The binder covers a surface of the ribonuclease P protein component from Deferribacter where strands and neighbouring helices present aromatic and aliphatic side chains among polar and charged ones. The binder is a nanobody (VHH), numbered sequentially along its chain. All structures and binding outcomes here are computed, and none is measured.

Target: MKFTFKKYERIRKKKEFEHVFSSGRWLNSKYVDICYAFGQSRKAGFIVSKKISKKAVIRNKVKRKLREIYRLNKHSLPDNLQLIIVAKKGVDKLKYSDLENEIKTLFNYISDKID

Starting nanobody: QVQLQESGGGLVQAGGSLRLSCAASGSISSLGTRTWYRQAPGKQREWVATMLSDGLTFYASSVEGRFTLSRDNAKNTVYLQMNSLKPEDTAVYYCNLWEPPREYWGQGTQVTVSS

Here is the predicted structure of the unmutated complex.
């Protein structure tokens, strides 16, 4: 079982985000929202808007945390699940462990809902 | 228990504007995630725009710059302002609400853009 997060696993292009939004289901949480859909392969994307911080260095730090949490926990999800994690206000001040616990709870919920 | 009511559709000439409303009634714990979809005859449902519970918005590239989401929390209503309308915007527009674990749909409102 590999915990890498390679280029082909990343959602990067606007059309790729639109594809997930078009067919996805939403989960709402305190510091993140997740949109998820089934596809041909495991993929993830991360959105940290300027509403979180106008400073790019802060937004990039939040993105790195989200990627790391996804990379380490992705195998709790089906291998054909594609998801987008959207950061919410306050996430930039949250401890890594608290953010990880919130996301793991959402991943467990998704796994439980899958037939 | 939760009901969604779309309104504001109609016939408009190309270049014109319409504002759609999606009012939610009944017991909801938050505004949830509100999404507009549209479906033209003989075509698949197309994602248009999403507003997250914290007010973040995302738009399909076909409408970005022309359509704007807004909300009135007191009325439990999300608005889709549609400017610079084109004949290809002709469709039935559906409002969707995700408030996990439940998903709700409105009945749709027709938008027709004449050339």
């Amino acid at each position: 079982m590999k915990f890498t997060f390679k280029k082909y696993e990343r959602i990067r292009k606007k059309k790729e985000f639109e594809h997930v939004f078009s067919s996805g289901r939403w989960l709402n949480s305190k510091y993140v929202d997740i949109c998820y859909a089934f596809g041909q392969s495991r993929k993830a994307g991360f959105i940290v808007s300027k509403k979180i911080s106008k400073k790019a260095v802060i937004r990039n730090k939040v993105k790195r945390k989200l990627r790391e949490i996804y990379r380490l926990n992705k195998h709790s999800l089906p291998d054909n699940l594609q998801l987008i994690i959207v950061a919410k206000k306050g996430v930039d001040k949250l401890k890594y462990s608290d953010l990880e616990n919130e996301i793991k709870t959402l991943f467990n919920y998704i796994s439980d809902k899958i037939d | 228990q939760v009901q969604l009511q779309e309104s504001g559709g109609g016939l408009v000439q190309a270049g014109g504007s319409l504002r759609l409303s999606c009012a939610a009634s009944g017991s909801i714990s938050s505004l949830g995630t509100r999404t507009w979809y549209r479906q033209a005859p003989g075509k698949q449902r197309e994602w248009v725009a999403t507003m997250l519970s914290d007010g973040l918005t995302f738009y399909a590239s076909s409408v970005e710059g022309r359509f704007t989401l807004s909300r009135d929390n007191a009325k439990n209503t999300v608005y889709l302002q549609m400017n610079s309308l084109k004949p290809e915007d002709t469709a039935v527009y559906y409002c969707n609400l995700w408030e996990p674990p439940r998903e709700y749909w409105g009945q749709g409102t027709q938008v027709t853009v004449s050339s």

Each variant makes one or more swaps in the running best, initially the starting nanobody. Swapped residues always belong to the binder.

## Variant 1

Leu52 to Phe and Ser53 to Thr come together in CDR2. Leu52 rests against target Trp26 and Val86, while Ser53 grazes target Asn28, Asp33 and Lys88. Per the model, binding moves sharply downward, and no reliable pose emerges. A phenyl ring may crowd the leucine's site, but the swaps cannot be judged separately.

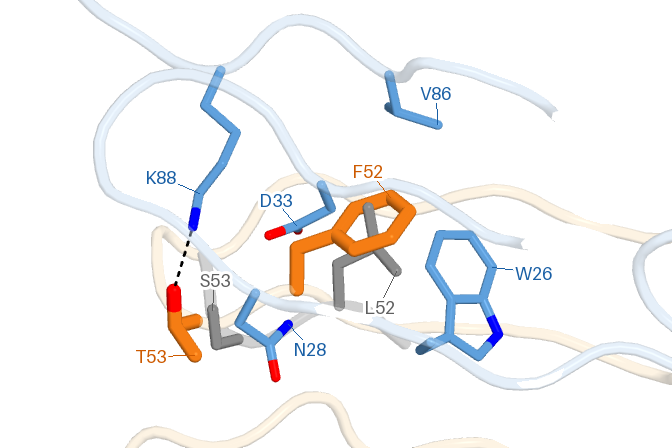
Leu52 to Phe and Ser53 to Thr near target Trp26, Asn28 and Val86, with old side chains gray, new ones orange and target residues blue. In every panel, a dashed line is a polar contact in that particular model; the text follows the consensus of the predictions, so the two can differ.

## Variant 2

Pro101 to Gly alters a CDR3 residue that brushes target Tyr109 and Lys113. The swap is a large predicted loss for binding, leaving the nanobody's placement uncertain. Since proline makes so little contact, its likely role is to stiffen the loop, which flexible glycine cannot do.

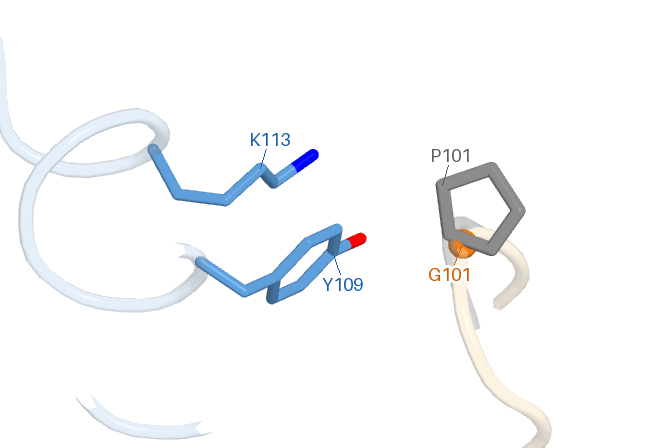
Pro101 to Gly beside target Tyr109 and Lys113.

## Variant 3

Phe58 to Ser replaces a CDR2 ring lying against target Phe21, Ile47 and Val86. Expected binding is greatly reduced, and no dependable complex is found. Small, polar serine probably leaves this hydrophobic patch uncovered.

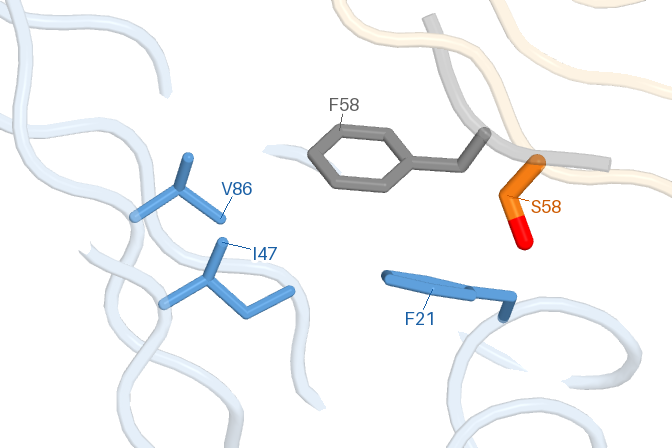
Phe58 to Ser with target Phe21, Ile47 and Val86.

## Variant 4

Trp98 to Tyr changes the CDR3 residue that leans on target Arg25 and Trp26. Modelled binding falls far below the running best. With no trustworthy pose the cause is unclear, though an aromatic ring alone is apparently insufficient here.

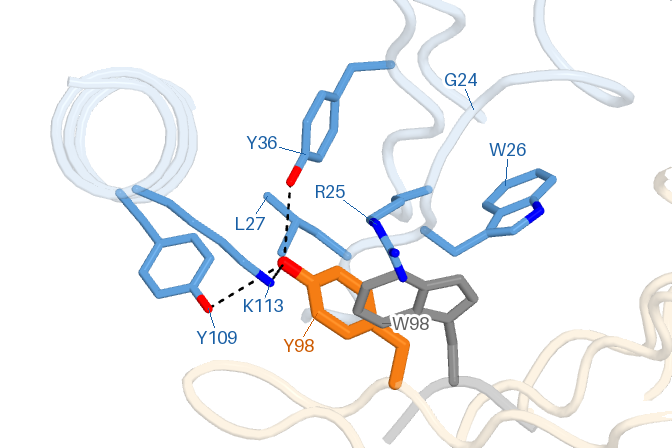
Trp98 to Tyr near target Arg25, Trp26 and Leu27.

## Variant 5

Trp98 to Gln puts an amide in place of the same ring against target Arg25 and Trp26. This is a large predicted gain, and the variant becomes the running best. Gln98 hydrogen-bonds to the backbone of target Trp26, and binder Glu103 gains a salt bridge with target Arg25. Slim, flexible glutamine may reach the strand backbone and leave room for the charge pair in a way neither tryptophan nor tyrosine can.

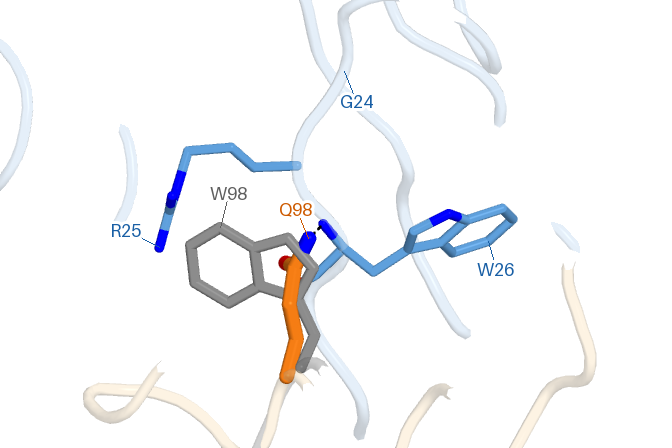
Trp98 to Gln with target Gly24, Arg25 and Trp26.

## Variant 6

Leu56 to Ile reshapes a CDR2 side chain in light contact with target Ser49, Lys51 and Val86. Computed binding is essentially unchanged, and Leu56 stays. Isoleucine keeps those contacts and grazes target Ala87, while binder Asp54 settles against target Lys88. This loosely packed position seems to accept either shape.

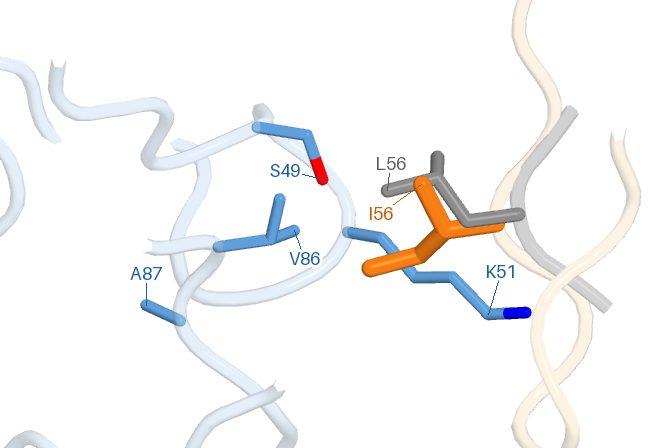
Leu56 to Ile among target Ser49, Lys51, Val86 and Ala87.

## Variant 7

Glu99 to Gln neutralizes a CDR3 residue with no lasting target contact. Per the model, binding moves neither up nor down appreciably, so Glu99 remains. Glutamine also finds no steady partner, suggesting that this charge matters little to the interface.

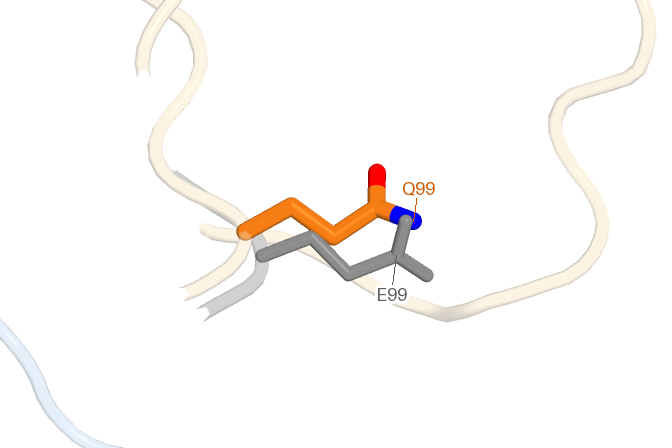
Glu99 to Gln, with no target residue near enough to draw.

## Variant 8

Leu52 to Phe is paired with Pro100 to Tyr in CDR3. Leu52 lies against target Trp26 and Val86, and Pro100 against target Leu27. The pair is a large predicted loss and yields no credible pose. Both variants containing Phe52 fare badly, which casts suspicion on it, but replacing proline could also distort CDR3.

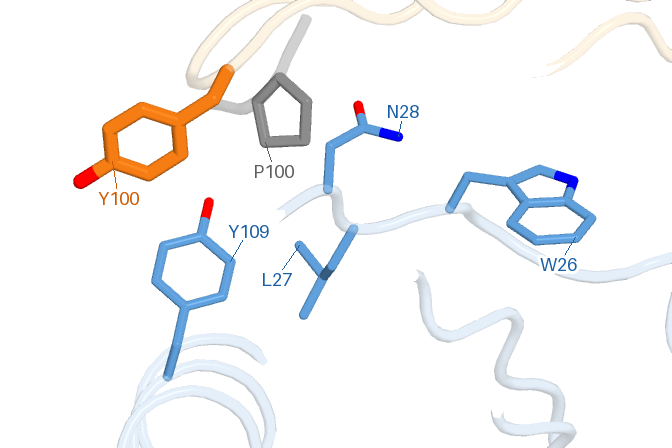
Pro100 to Tyr, overlaid on the earlier design's pose, near target Trp26, Leu27, Asn28 and Tyr109.

## Variant 9

Arg34 to Leu in CDR1 accompanies Asp54 to Ser in CDR2. Arg34 has no persistent target contact, and Asp54 only skims target Lys51 and Lys88. Predicted binding is improved, and both swaps carry forward. Neither new residue holds a steady contact, and binder Leu52 loses its packing against target Val86. The contacts do not explain the gain, and neither swap can be credited alone.

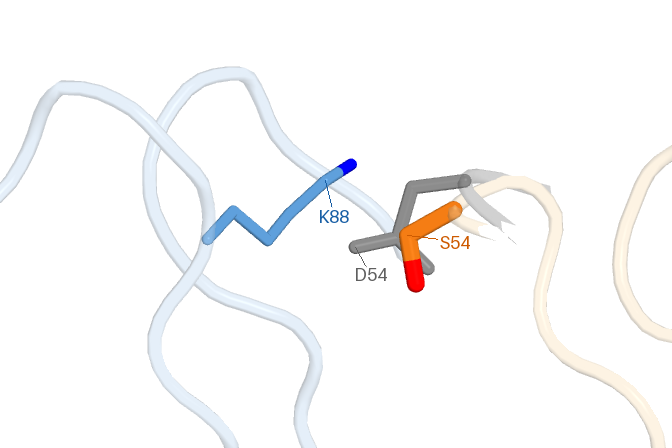
Asp54 to Ser beside target Lys88.

## Variant 10

Thr33 to Asn changes a CDR1 residue that sits against target Trp26 and hydrogen-bonds to target Asn28. Relative to the running best, modelled binding drops steeply. Asparagine retains both interactions, so the contacts give no clear reason. Threonine's compact, branched shape may simply fit better.

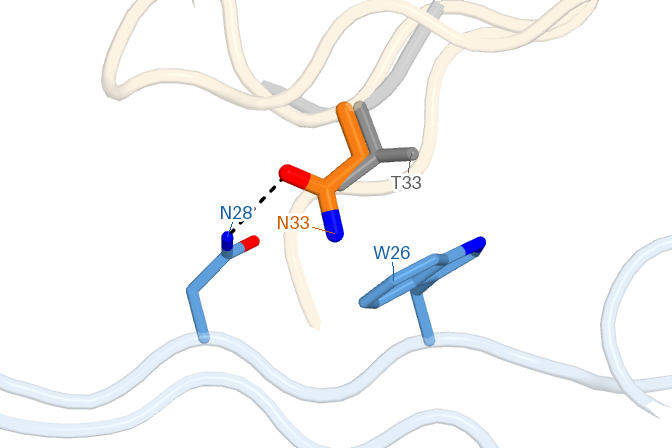
Thr33 to Asn with target Trp26 and Asn28.

## Variant 11

Phe58 to Trp enlarges a ring that now meets target Phe21, Trp26 and Ile47. The swap is a large computed loss. The new ring keeps target Phe21 and Ile47 but loses Trp26, while binder Leu56 gains packing against target Lys51. Together with the serine result, this suggests a hydrophobic site sized for phenylalanine.

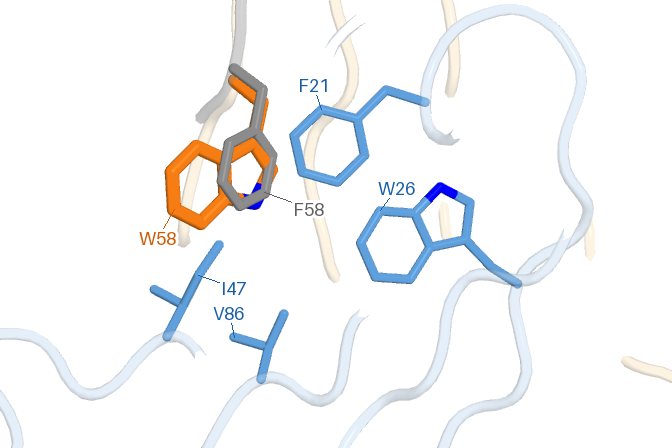
Phe58 to Trp among target Phe21, Trp26, Ile47 and Val86.

## Variant 12

Gly32 to Trp adds a bulky side chain at a CDR1 position lacking steady target contact. Expected binding is improved, and Trp32 joins the running best. The tryptophan only brushes target Asn28, but binder Leu31 now lies against target Asn28 and Ser29, and binder Leu52 against target Asp33. The benefit may be indirect, with the replacement of flexible glycine settling the loop so that its neighbours engage.

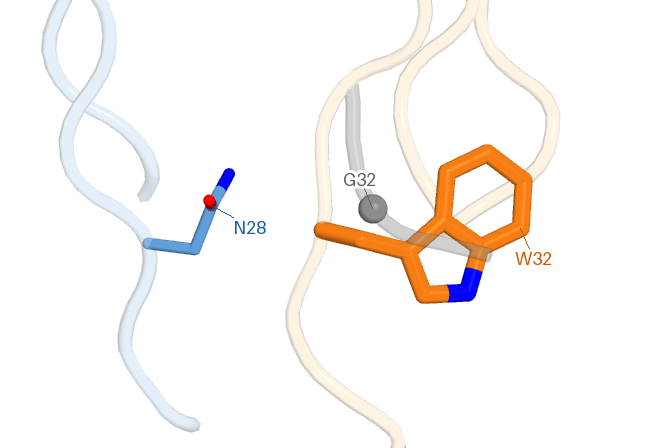
Gly32 to Trp beside target Asn28.

## Variant 13

Thr33 to Val is combined with Leu52 to Ile. Both old residues contact target Trp26, with Thr33 also hydrogen-bonding to target Asn28 and Leu52 meeting target Asp33. Per the model, binding moves far downward. Both new residues keep the Trp26 contact, but the Asn28 bond and Asp33 packing disappear. Binder Gly55 also loses its backbone hydrogen bond to target Lys51, against which binder Leu56 now rests. Valine's lack of a hydroxyl plausibly contributes, although isoleucine's different branching may matter too.

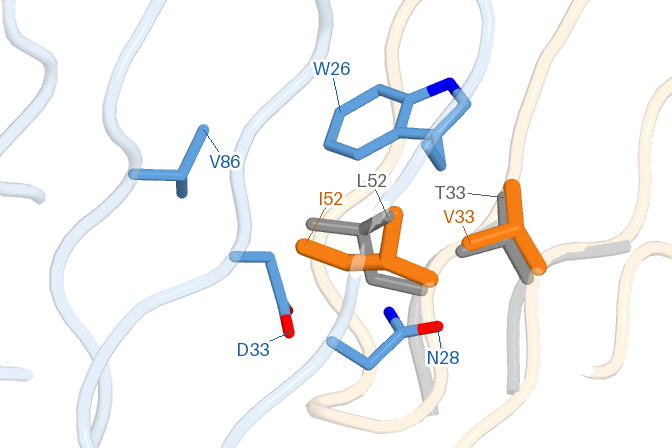
Thr33 to Val and Leu52 to Ile with target Trp26, Asn28, Asp33 and Val86.

## Variant 14

Leu31 to Val shortens the CDR1 side chain covering target Asn28 and Ser29. The swap is a predicted loss for binding. Valine keeps only the Asn28 contact, probably for lack of reach, and a new backbone hydrogen bond from binder Tyr59 to target Lys14 does not compensate.

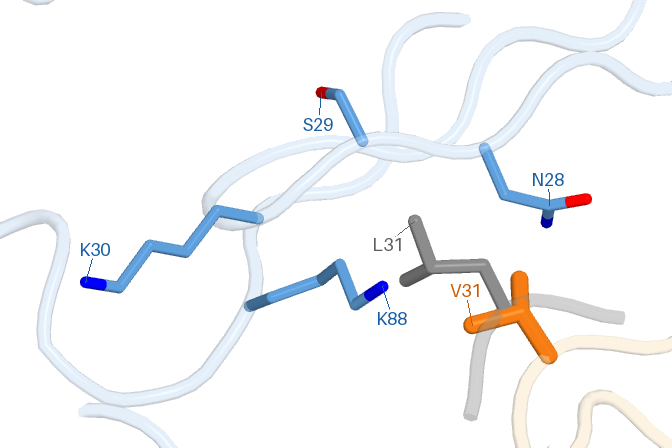
Leu31 to Val near target Asn28, Ser29 and Lys30.

## Variant 15

Trp32 to Thr comes with Ser54 to Asp, which restores the starting residue. In the running best, Trp32 grazes target Asn28, and Ser54 grazes target Lys51 and Lys88. Computed binding is reduced. These light contacts persist and Asp54 also skims target Ala87, but binder Leu52 loses its packing against target Asp33. That packing arrived with Trp32, hinting at a role for bulk there, though either swap could be responsible.

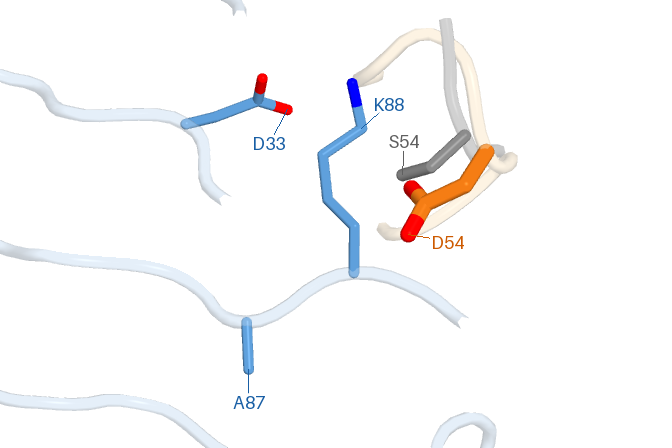
Ser54 to Asp near target Asp33, Ala87 and Lys88.

## Variant 16

Leu31 to Ile moves the branch point of the side chain against target Asn28 and Ser29. Modelled binding moves downward. Like valine, isoleucine holds Asn28 and loses Ser29. Both branch next to the backbone, so leucine's shape probably matters more than its volume.

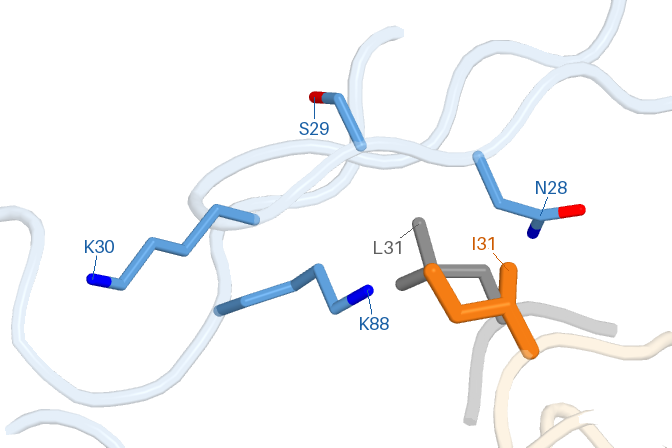
Leu31 to Ile near target Asn28, Ser29 and Lys30.

## The overall best

The best design is variant 12, which carries Gly32 to Trp, Arg34 to Leu, Asp54 to Ser and Trp98 to Gln. It is predicted to bind far better than the start, with a confidently modelled interface.

Final nanobody: QVQLQESGGGLVQAGGSLRLSCAASGSISSLWTLTWYRQAPGKQREWVATMLSSGLTFYASSVEGRFTLSRDNAKNTVYLQMNSLKPEDTAVYYCNLQEPPREYWGQGTQVTVSS

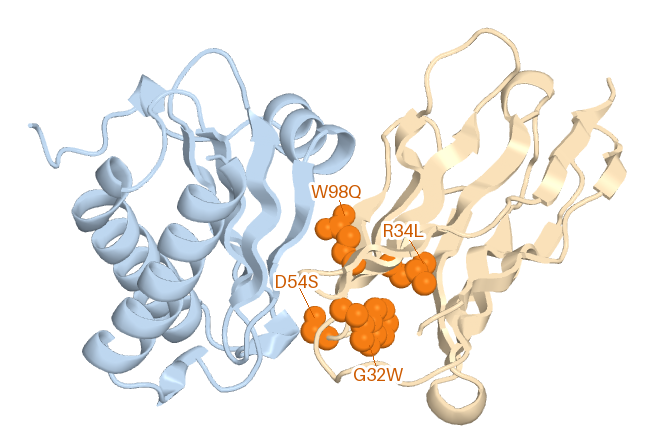
The final complex, with the target pale blue, the binder pale orange and side chains that differ from the start as orange spheres.

## What this target wants

The predictions favor a binder that surrounds target Trp26 with Thr33, Thr50, Leu52 and Phe58, and bonds to its backbone through Gln98. They prefer a phenyl ring at binder position 58, a compact hydroxyl-bearing residue at 33, a flexible amide at 98 and leucine's shape at 31. Tryptophan at 32, proline at 101 and the Leu34 and Ser54 pair are also favored despite little direct contact.

Around this core, binder Trp47 covers target Glu18, Phe21 and Ser22, and binder Pro100 meets target Leu27. Binder Glu64 and Glu103 form salt bridges with target Lys14 and Arg25, respectively, while binder Gly55 and Ser61 hydrogen-bond to target Lys51 and Glu18. None of these surrounding positions is tested alone.

The predictions disfavor serine or tryptophan at binder position 58, either tested aromatic at 98, asparagine at 33, glycine at 101, and valine or isoleucine at 31. They also lean toward keeping Leu52, although its replacements appear only alongside other swaps.